# Fitting a helical minibinder to an Arc family protein

A binder at this site had to cover the leucines, isoleucines and methionines of a helical surface while accommodating the charged residues among them. The target was an Arc family DNA-binding protein from Stenotrophomonas, and the binder was a 70-residue miniprotein with two helices. All structures and verdicts here came from computed predictions of the interface, with no affinity measured.

Target sequence: MTQPDPIKSQLRIPASLHQRLVEATAETGRSMNAEIVHRLEGSFDEAMDSDALLKSNLVIFQLAAELTRYNPNALDIVSGMITRLFDDAAVKARVHALADGGDEIASMARDMAVKRLPGILAEVVEKMNSIDDDEPAKP

Starting binder: SPSKKKAEKKIKILEDALNELEDMKEELEELYEESGGDSELLEEVYENIMEAIDMVAEIILELEKIRLSR

Here is the predicted structure of the unmutated complex.
């Protein structure tokens, strides 16, 4: 009712790529058209998700720097977190494939990594700094 | 002692954060089961949560040294 009609387009697809799409449709159960659309949507979303992950990890990195006075290994730990999520193009591709429109499980997991985990650490840093700021002046 | 009092307050903050991280870990474990147990994204997010738990737990251990030292 409110959804516009799909636009019809014709494509030439190299035979080897077409075969890979056929094999994918057998695995996923989607039609050829649905498989192509799904992969194209994921391709455009990958850059946006990568930016969000980068920004979140930079915030976590800054928060870990605040925590190094309590745990000198904090920066090494956070560097591992960042490396785990950004080093692998296959991970980025799986994030897009799982988070496409109808995969709420992957979307919830991404929100944990990008929003909830940095939020918890930010609250810790804020409250810990508040305690240090309340220290009475010394003569 | 003021130093022990500050350590106790910080430990409480960190224990609350640890509870939130553990709740998030349990939520992810449920999502992993719903996904069929074969999702590298969920496994990698799980590892990040576990490393955050380890980092917070190490800070608690350092503060416990102050709380118990005198």
């Amino acid at each position: 009712m409110t959804q516009p009609d799909p636009i019809k387009s014709q494509l030439r697809i190299p035979a080897s790529l077409h075969q890979r799409l056929v094999e994918a449709t057998a695995e996923t159960g989607r039609s050829m058209n649905a498989e192509i659309v799904h992969r194209l949507e994921g391709s455009f979303d990958e850059a946006m998700d990568s930016d969000a992950l980068l920004k979140s990890n930079l915030v976590i990195f800054q928060l870990a720097a605040e925590l190094t006075r309590y745990n000198p290994n904090a920066l090494d730990i956070v560097s591992g977190m960042i490396t785990r999520l950004f080093d692998d193009a296959a991970v980025k591709a799986r994030v897009h494939a799982l988070a496409d429109g109808g995969d709420e499980i992957a979307s919830m997991a991404r929100d944990m990594a990008v929003k909830r985990l940095p939020g918890i650490l930010a609250e810790v840093v804020e409250k810990m700094n508040s305690i240090d700021d309340d220290e009475p002046a010394k003569p | 002692s003021p130093s022990k009092k500050k350590a106790e307050k910080k430990i409480k903050i960190l224990e609350d954060a640890l509870n939130e991280l553990e709740d998030m870990k349990e939520e992810l474990e449920e999502l992993y089961e719903e996904s069929g147990g074969d999702s590298e994204l969920l496994e990698e997010v799980y590892e990040n949560i576990m490393e955050a738990i380890d980092m917070v737990a190490e800070i608690i251990l350092e503060l416990e040294k102050i709380r118990l030292s005198r």

Each round changed the reference, meaning the best binder so far, and was judged against it.

## Round 1: L31V + V45W + E62M

Binder L31 lay against target I105 and M108, V45 met target A113, and E62 grazed target Y70. The calculation strongly disfavored the combination. No reliable pose emerged, although tryptophan may have been too bulky for position 45.

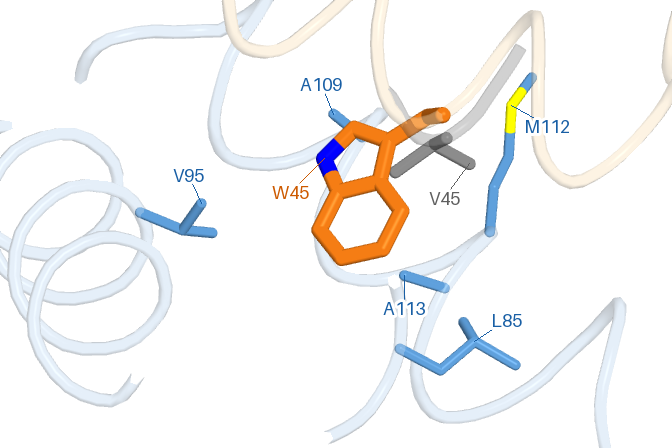
V45W near target V95, A109 and A113, with the old side chain gray, the new one orange and target residues blue. Only one of the repeated predictions is pictured each time, with dashes for its possible hydrogen bonds; the description keeps to bonds found in a majority of the models.

## Round 2: M24W + E58H

On helix 1, M24 touched target M112, R116 and L117; on helix 2, E58 hydrogen-bonded to target N71. This pair was heavily disfavored. The binder could not be placed confidently, leaving crowding and a lost hydrogen bond as possible causes.

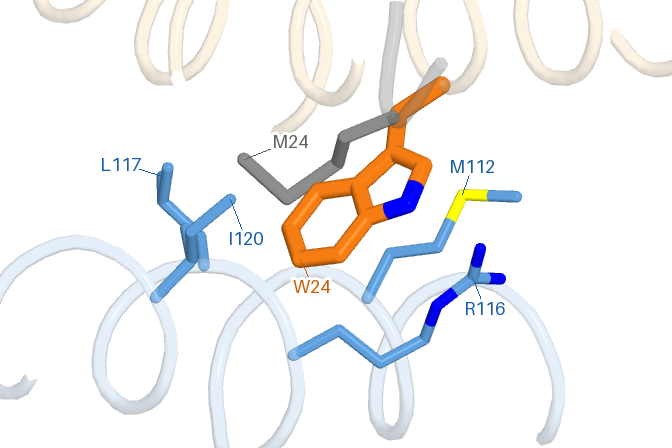
M24W beside target M112, R116, L117 and I120.

## Round 3: L28I + V45F

Binder L28 rested on target M112, and V45 on target A113. The calculation disfavored the changes by a wide margin. Again there was no dependable pose. Both aromatics tried at 45 had accompanied large setbacks, suggesting limited room, but neither was tested alone.

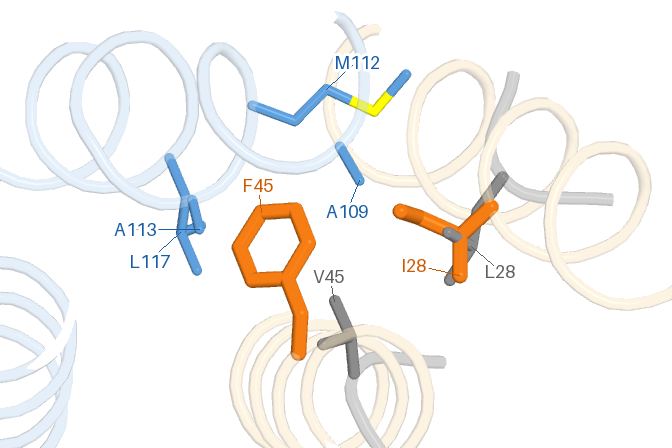
V45F and L28I with target A109, M112, A113 and L117.

## Round 4: S3Y

S3, in the binder's opening loop, had no lasting target contact. Tyrosine was favored and entered the reference. Its ring met target Y70, plausibly anchoring this end of the binder. The pose also shifted: binder I13 gained target V124 and M128, while E47 lost its salt bridge to target R84.

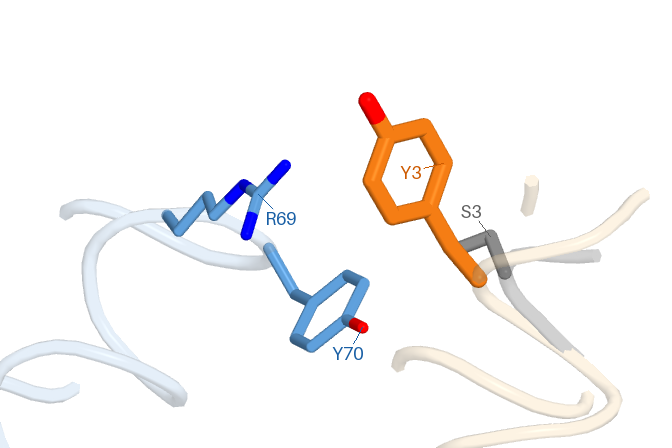
S3Y near target R69 and Y70, with the old binder overlaid on the new pose.

## Round 5: L31F + E44Q

Binder L31 contacted target I105 and M108, while E44 touched target L98 and formed a salt bridge with target R94. The result was strongly disfavored. In a shifted pose, F31 kept the same partners, but Q44 had no stable contact. Losing the charge pair was a likely cost, though the larger ring may have contributed.

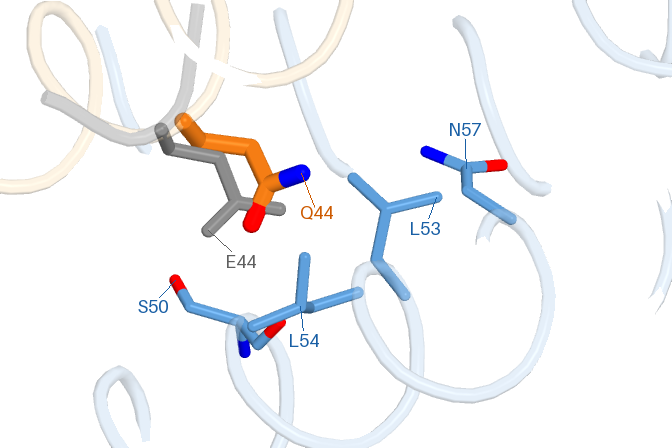
E44Q with target S50, L53, L54 and N57, the old binder superimposed on the new pose.

## Round 6: E20Y

Binder E20 lay on target I120, near the like charge of target E123. The calculation disfavored tyrosine. Y20 kept the I120 contact and hydrogen-bonded to target R116, but binder L21, E44 and M55 each lost a contact. Those losses may have outweighed any relief of repulsion.

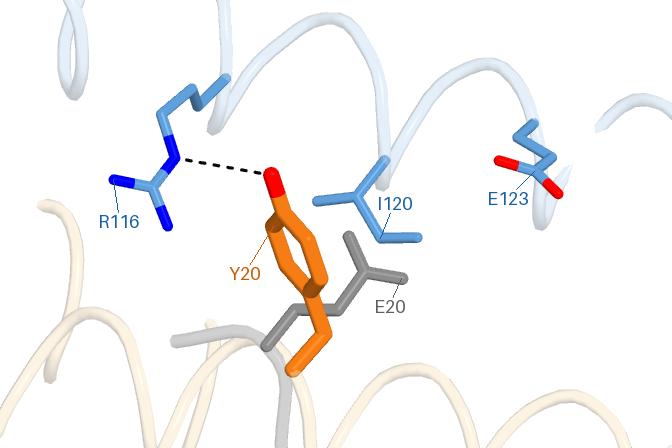
E20Y among target R116, I120 and E123.

## Round 7: K10L + E51Y

Binder K10 formed a salt bridge with target E66 and touched target M128; E51 only brushed target R84. The pair was disfavored. L10 met target M128 and I131, and Y51 reached target L85, but this nonpolar contact perhaps failed to repay the lost salt bridge.

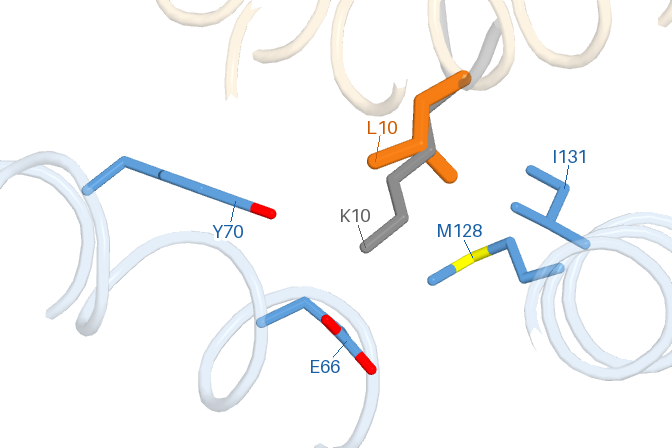
K10L beside target E66, Y70, M128 and I131.

## Round 8: A52Q + M55F + I66K

Along helix 2, A52 touched target L117, M55 met target I60, M81 and L85, and I66 leaned on target Y70. The calculation sharply disfavored this set. The pose moved, with Q52 and K66 keeping their partners and F55 meeting target L63 and M81. Polar groups at nonpolar contacts, or a rigid ring replacing flexible methionine, could have been responsible.

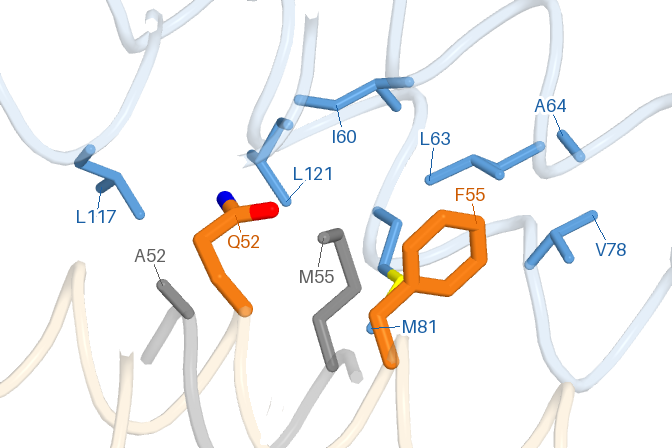
M55F and A52Q near target L63, M81 and L117, with the old binder laid over the new pose.

## Round 9: K10L + E27Y + M55F

Binder K10 and E27 made salt bridges to target E66 and R116, respectively, and M55 sat against target I60, M81 and L85. The variant was strongly disfavored. It yielded no trustworthy pose, so contacts could not explain the result, though two charge pairs had been removed together.

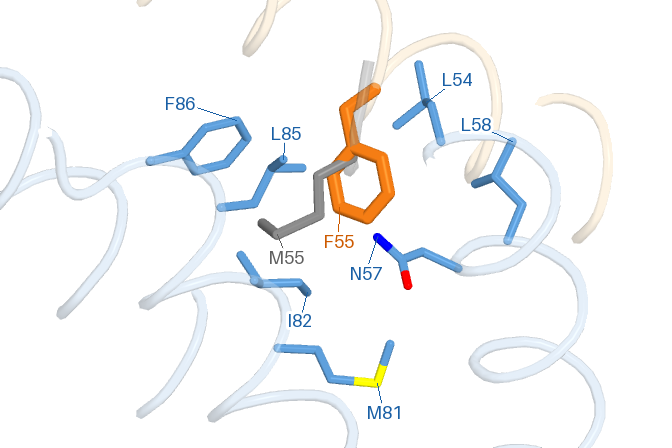
M55F with target M81, I82, L85 and F86.

## Round 10: K6L + N48R + I59L

Binder K6 paired with target D132 and touched target E135. N48 skimmed target V91, V95, A113 and L117, and I59 scarcely reached target L63, L67 and M81. The calculation favored the trio, and all were carried forward.

L6 met target P72, while R48 lay along target V91 and V95 and hydrogen-bonded to the V91 backbone. L59 settled among target F61, A65, L75 and V78, and binder K10 gained a salt bridge to target D76. Filling loose spots probably helped, but the credit could not be divided.

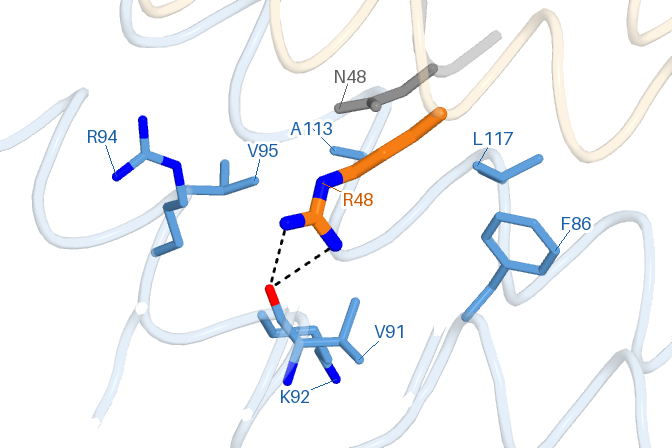
N48R near target F86, V91, V95 and L117.

## Round 11: E40Q + L63F

Binder E40 formed a salt bridge with target R94 and touched target L98; L63 contacted target T68 and P72. These changes were disfavored. Q40 retained only L98, F63 had no persistent partner, and binder K10 lost target P72 and D76. Disruption at either end of the interface could have accounted for the decline.

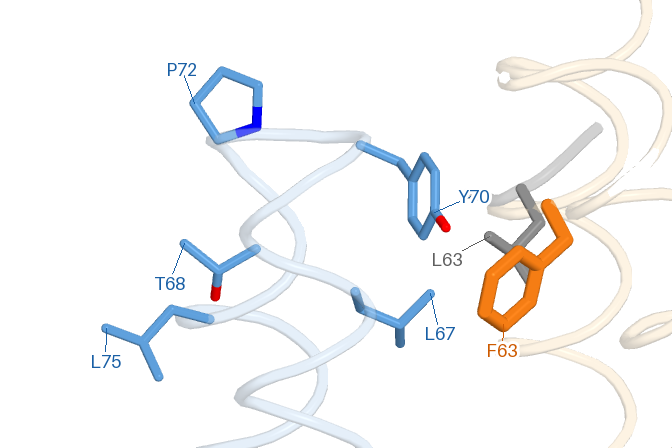
L63F beside target T68, P72 and L75.

## Round 12: Y3E + E44A + R48N

Binder Y3 now rested on target P72, E44 engaged target R94 and L98, and R48 held target V91 and V95. The calculation disfavored their replacement. The pose shifted, E3 and A44 lacked stable contacts, and N48 only grazed target A113 and L117. The shorter side chains apparently gave up useful reach.

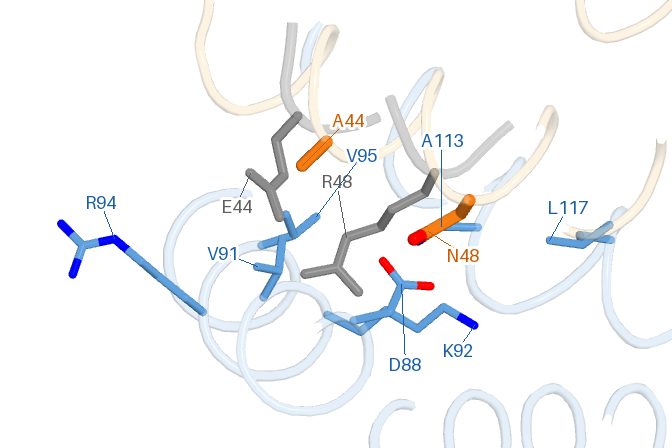
R48N and E44A near target V91, R94 and V95, with the old binder aligned to the new pose.

## Round 13: V56Y + L63A

Binder V56 made marginal contact with target L121, while L63 touched target T68 and P72. Favored by the calculation, this pair joined the reference. Y56 spanned target I82, L121 and V124, probably filling space that valine left open, whereas A63 only brushed the target. Binder K10 also gained hydrogen bonds to target P72 and N73, and R48 moved its backbone hydrogen bond to target L85. Neither change was tested separately.

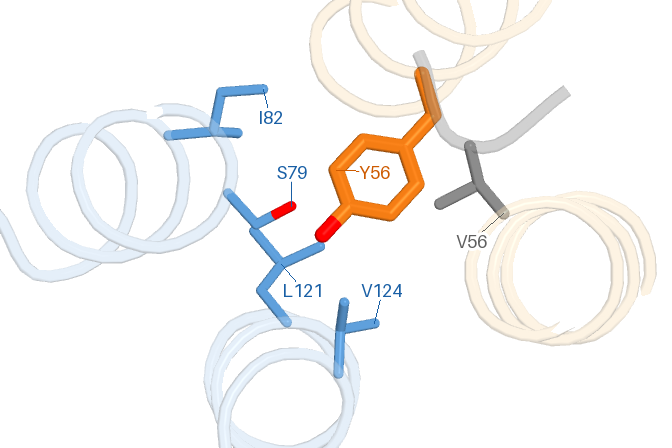
V56Y among target S79, I82, L121 and V124.

## Round 14: L31V + A52M + Y56L

Binder L31 met target I105 and M108, A52 touched target F86, and Y56 covered target I82, L121 and V124. The set was heavily disfavored. V31 kept its partners and M52 added target L117 and L121, but L56 merely skimmed target I82. Losing the ring's coverage was a plausible cause, though the other changes could also have hurt.

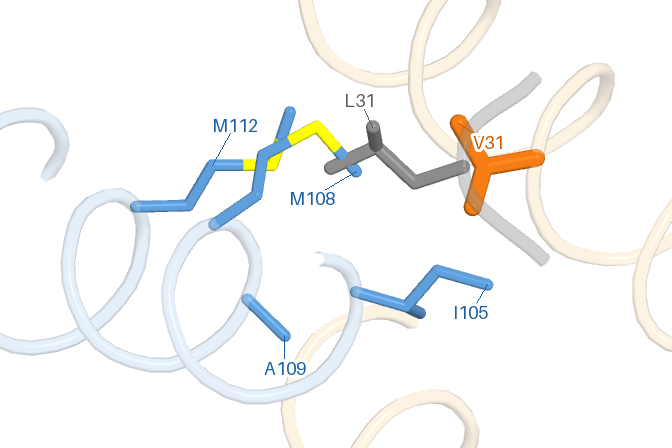
L31V beside target I105, M108, A109 and M112.

## Round 15: E27Y + R48M

Binder E27 paired with target R116; R48 bonded to the backbone of target L85 and touched target F86, V91 and L117. The calculation was essentially indifferent, so the reference stayed. Y27 met target M112, and M48 met target V91, A113 and L117. Nonpolar contact may have offset the lost polar interactions.

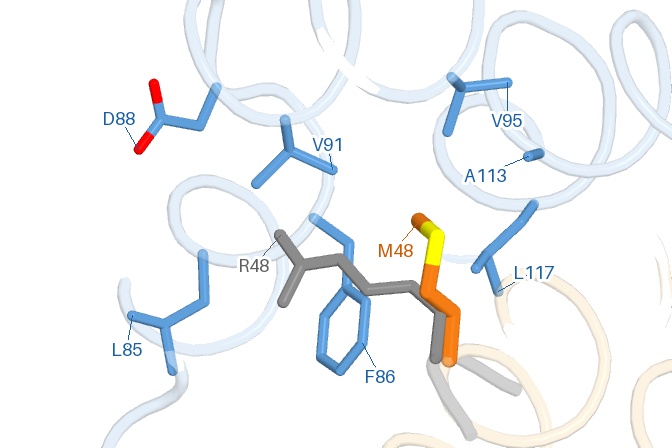
R48M with target L85, V91, A113 and L117.

## Round 16: S35M

Binder S35, on helix 1, touched target I105. Methionine was neither favored nor disfavored and was not kept. It met the same residue, suggesting that the extra length found little to cover.

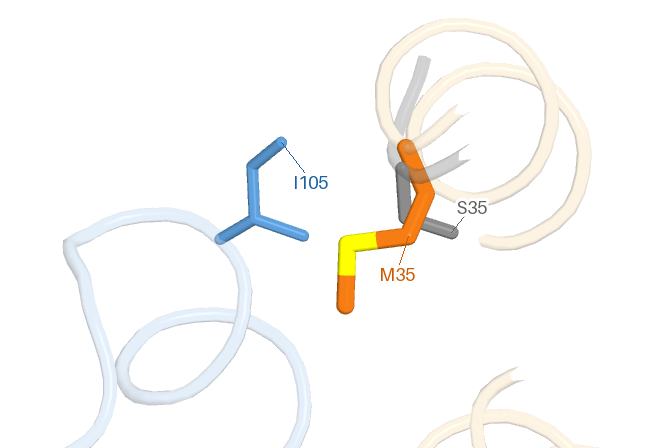
S35M next to target I105.

## What the target wants from a binder

The best design came from round 13 and carried S3Y + K6L + N48R + V56Y + I59L + L63A. It was strongly favored over the start, with a confidently predicted interface.

Final binder: SPYKKLAEKKIKILEDALNELEDMKEELEELYEESGGDSELLEEVYERIMEAIDMYAELILEAEKIRLSR

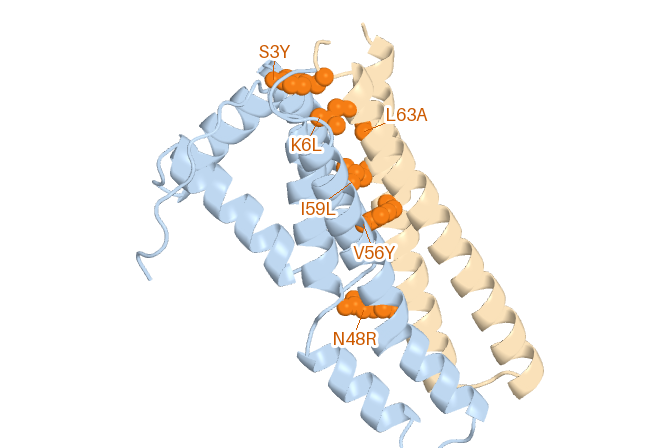
The final complex, with the target pale blue, the binder pale orange and side chains that differ from the start as orange spheres.

The predictions favored a long, largely nonpolar binder face. On helix 1, I13, L21, M24, L28 and L31 followed the target surface from I131 to I105. On helix 2, L41 met target L98, while M55, Y56 and L59 together covered target F61, I82 and L121. Near target P72, the preferred design had leucine at 6 and tyrosine at 3, the only change favored in isolation. Binder position 48 appeared to suit a long side chain, whether arginine or methionine.

Around that face, the predictions favored keeping binder K10 near target D76 and D132, E40 and E44 near target R94, and glutamate over tyrosine at 20. They argued against aromatics at binder positions 24, 45, 55 and 63, larger residues at 52, and replacing L31, although each of those cautions rested on combined changes.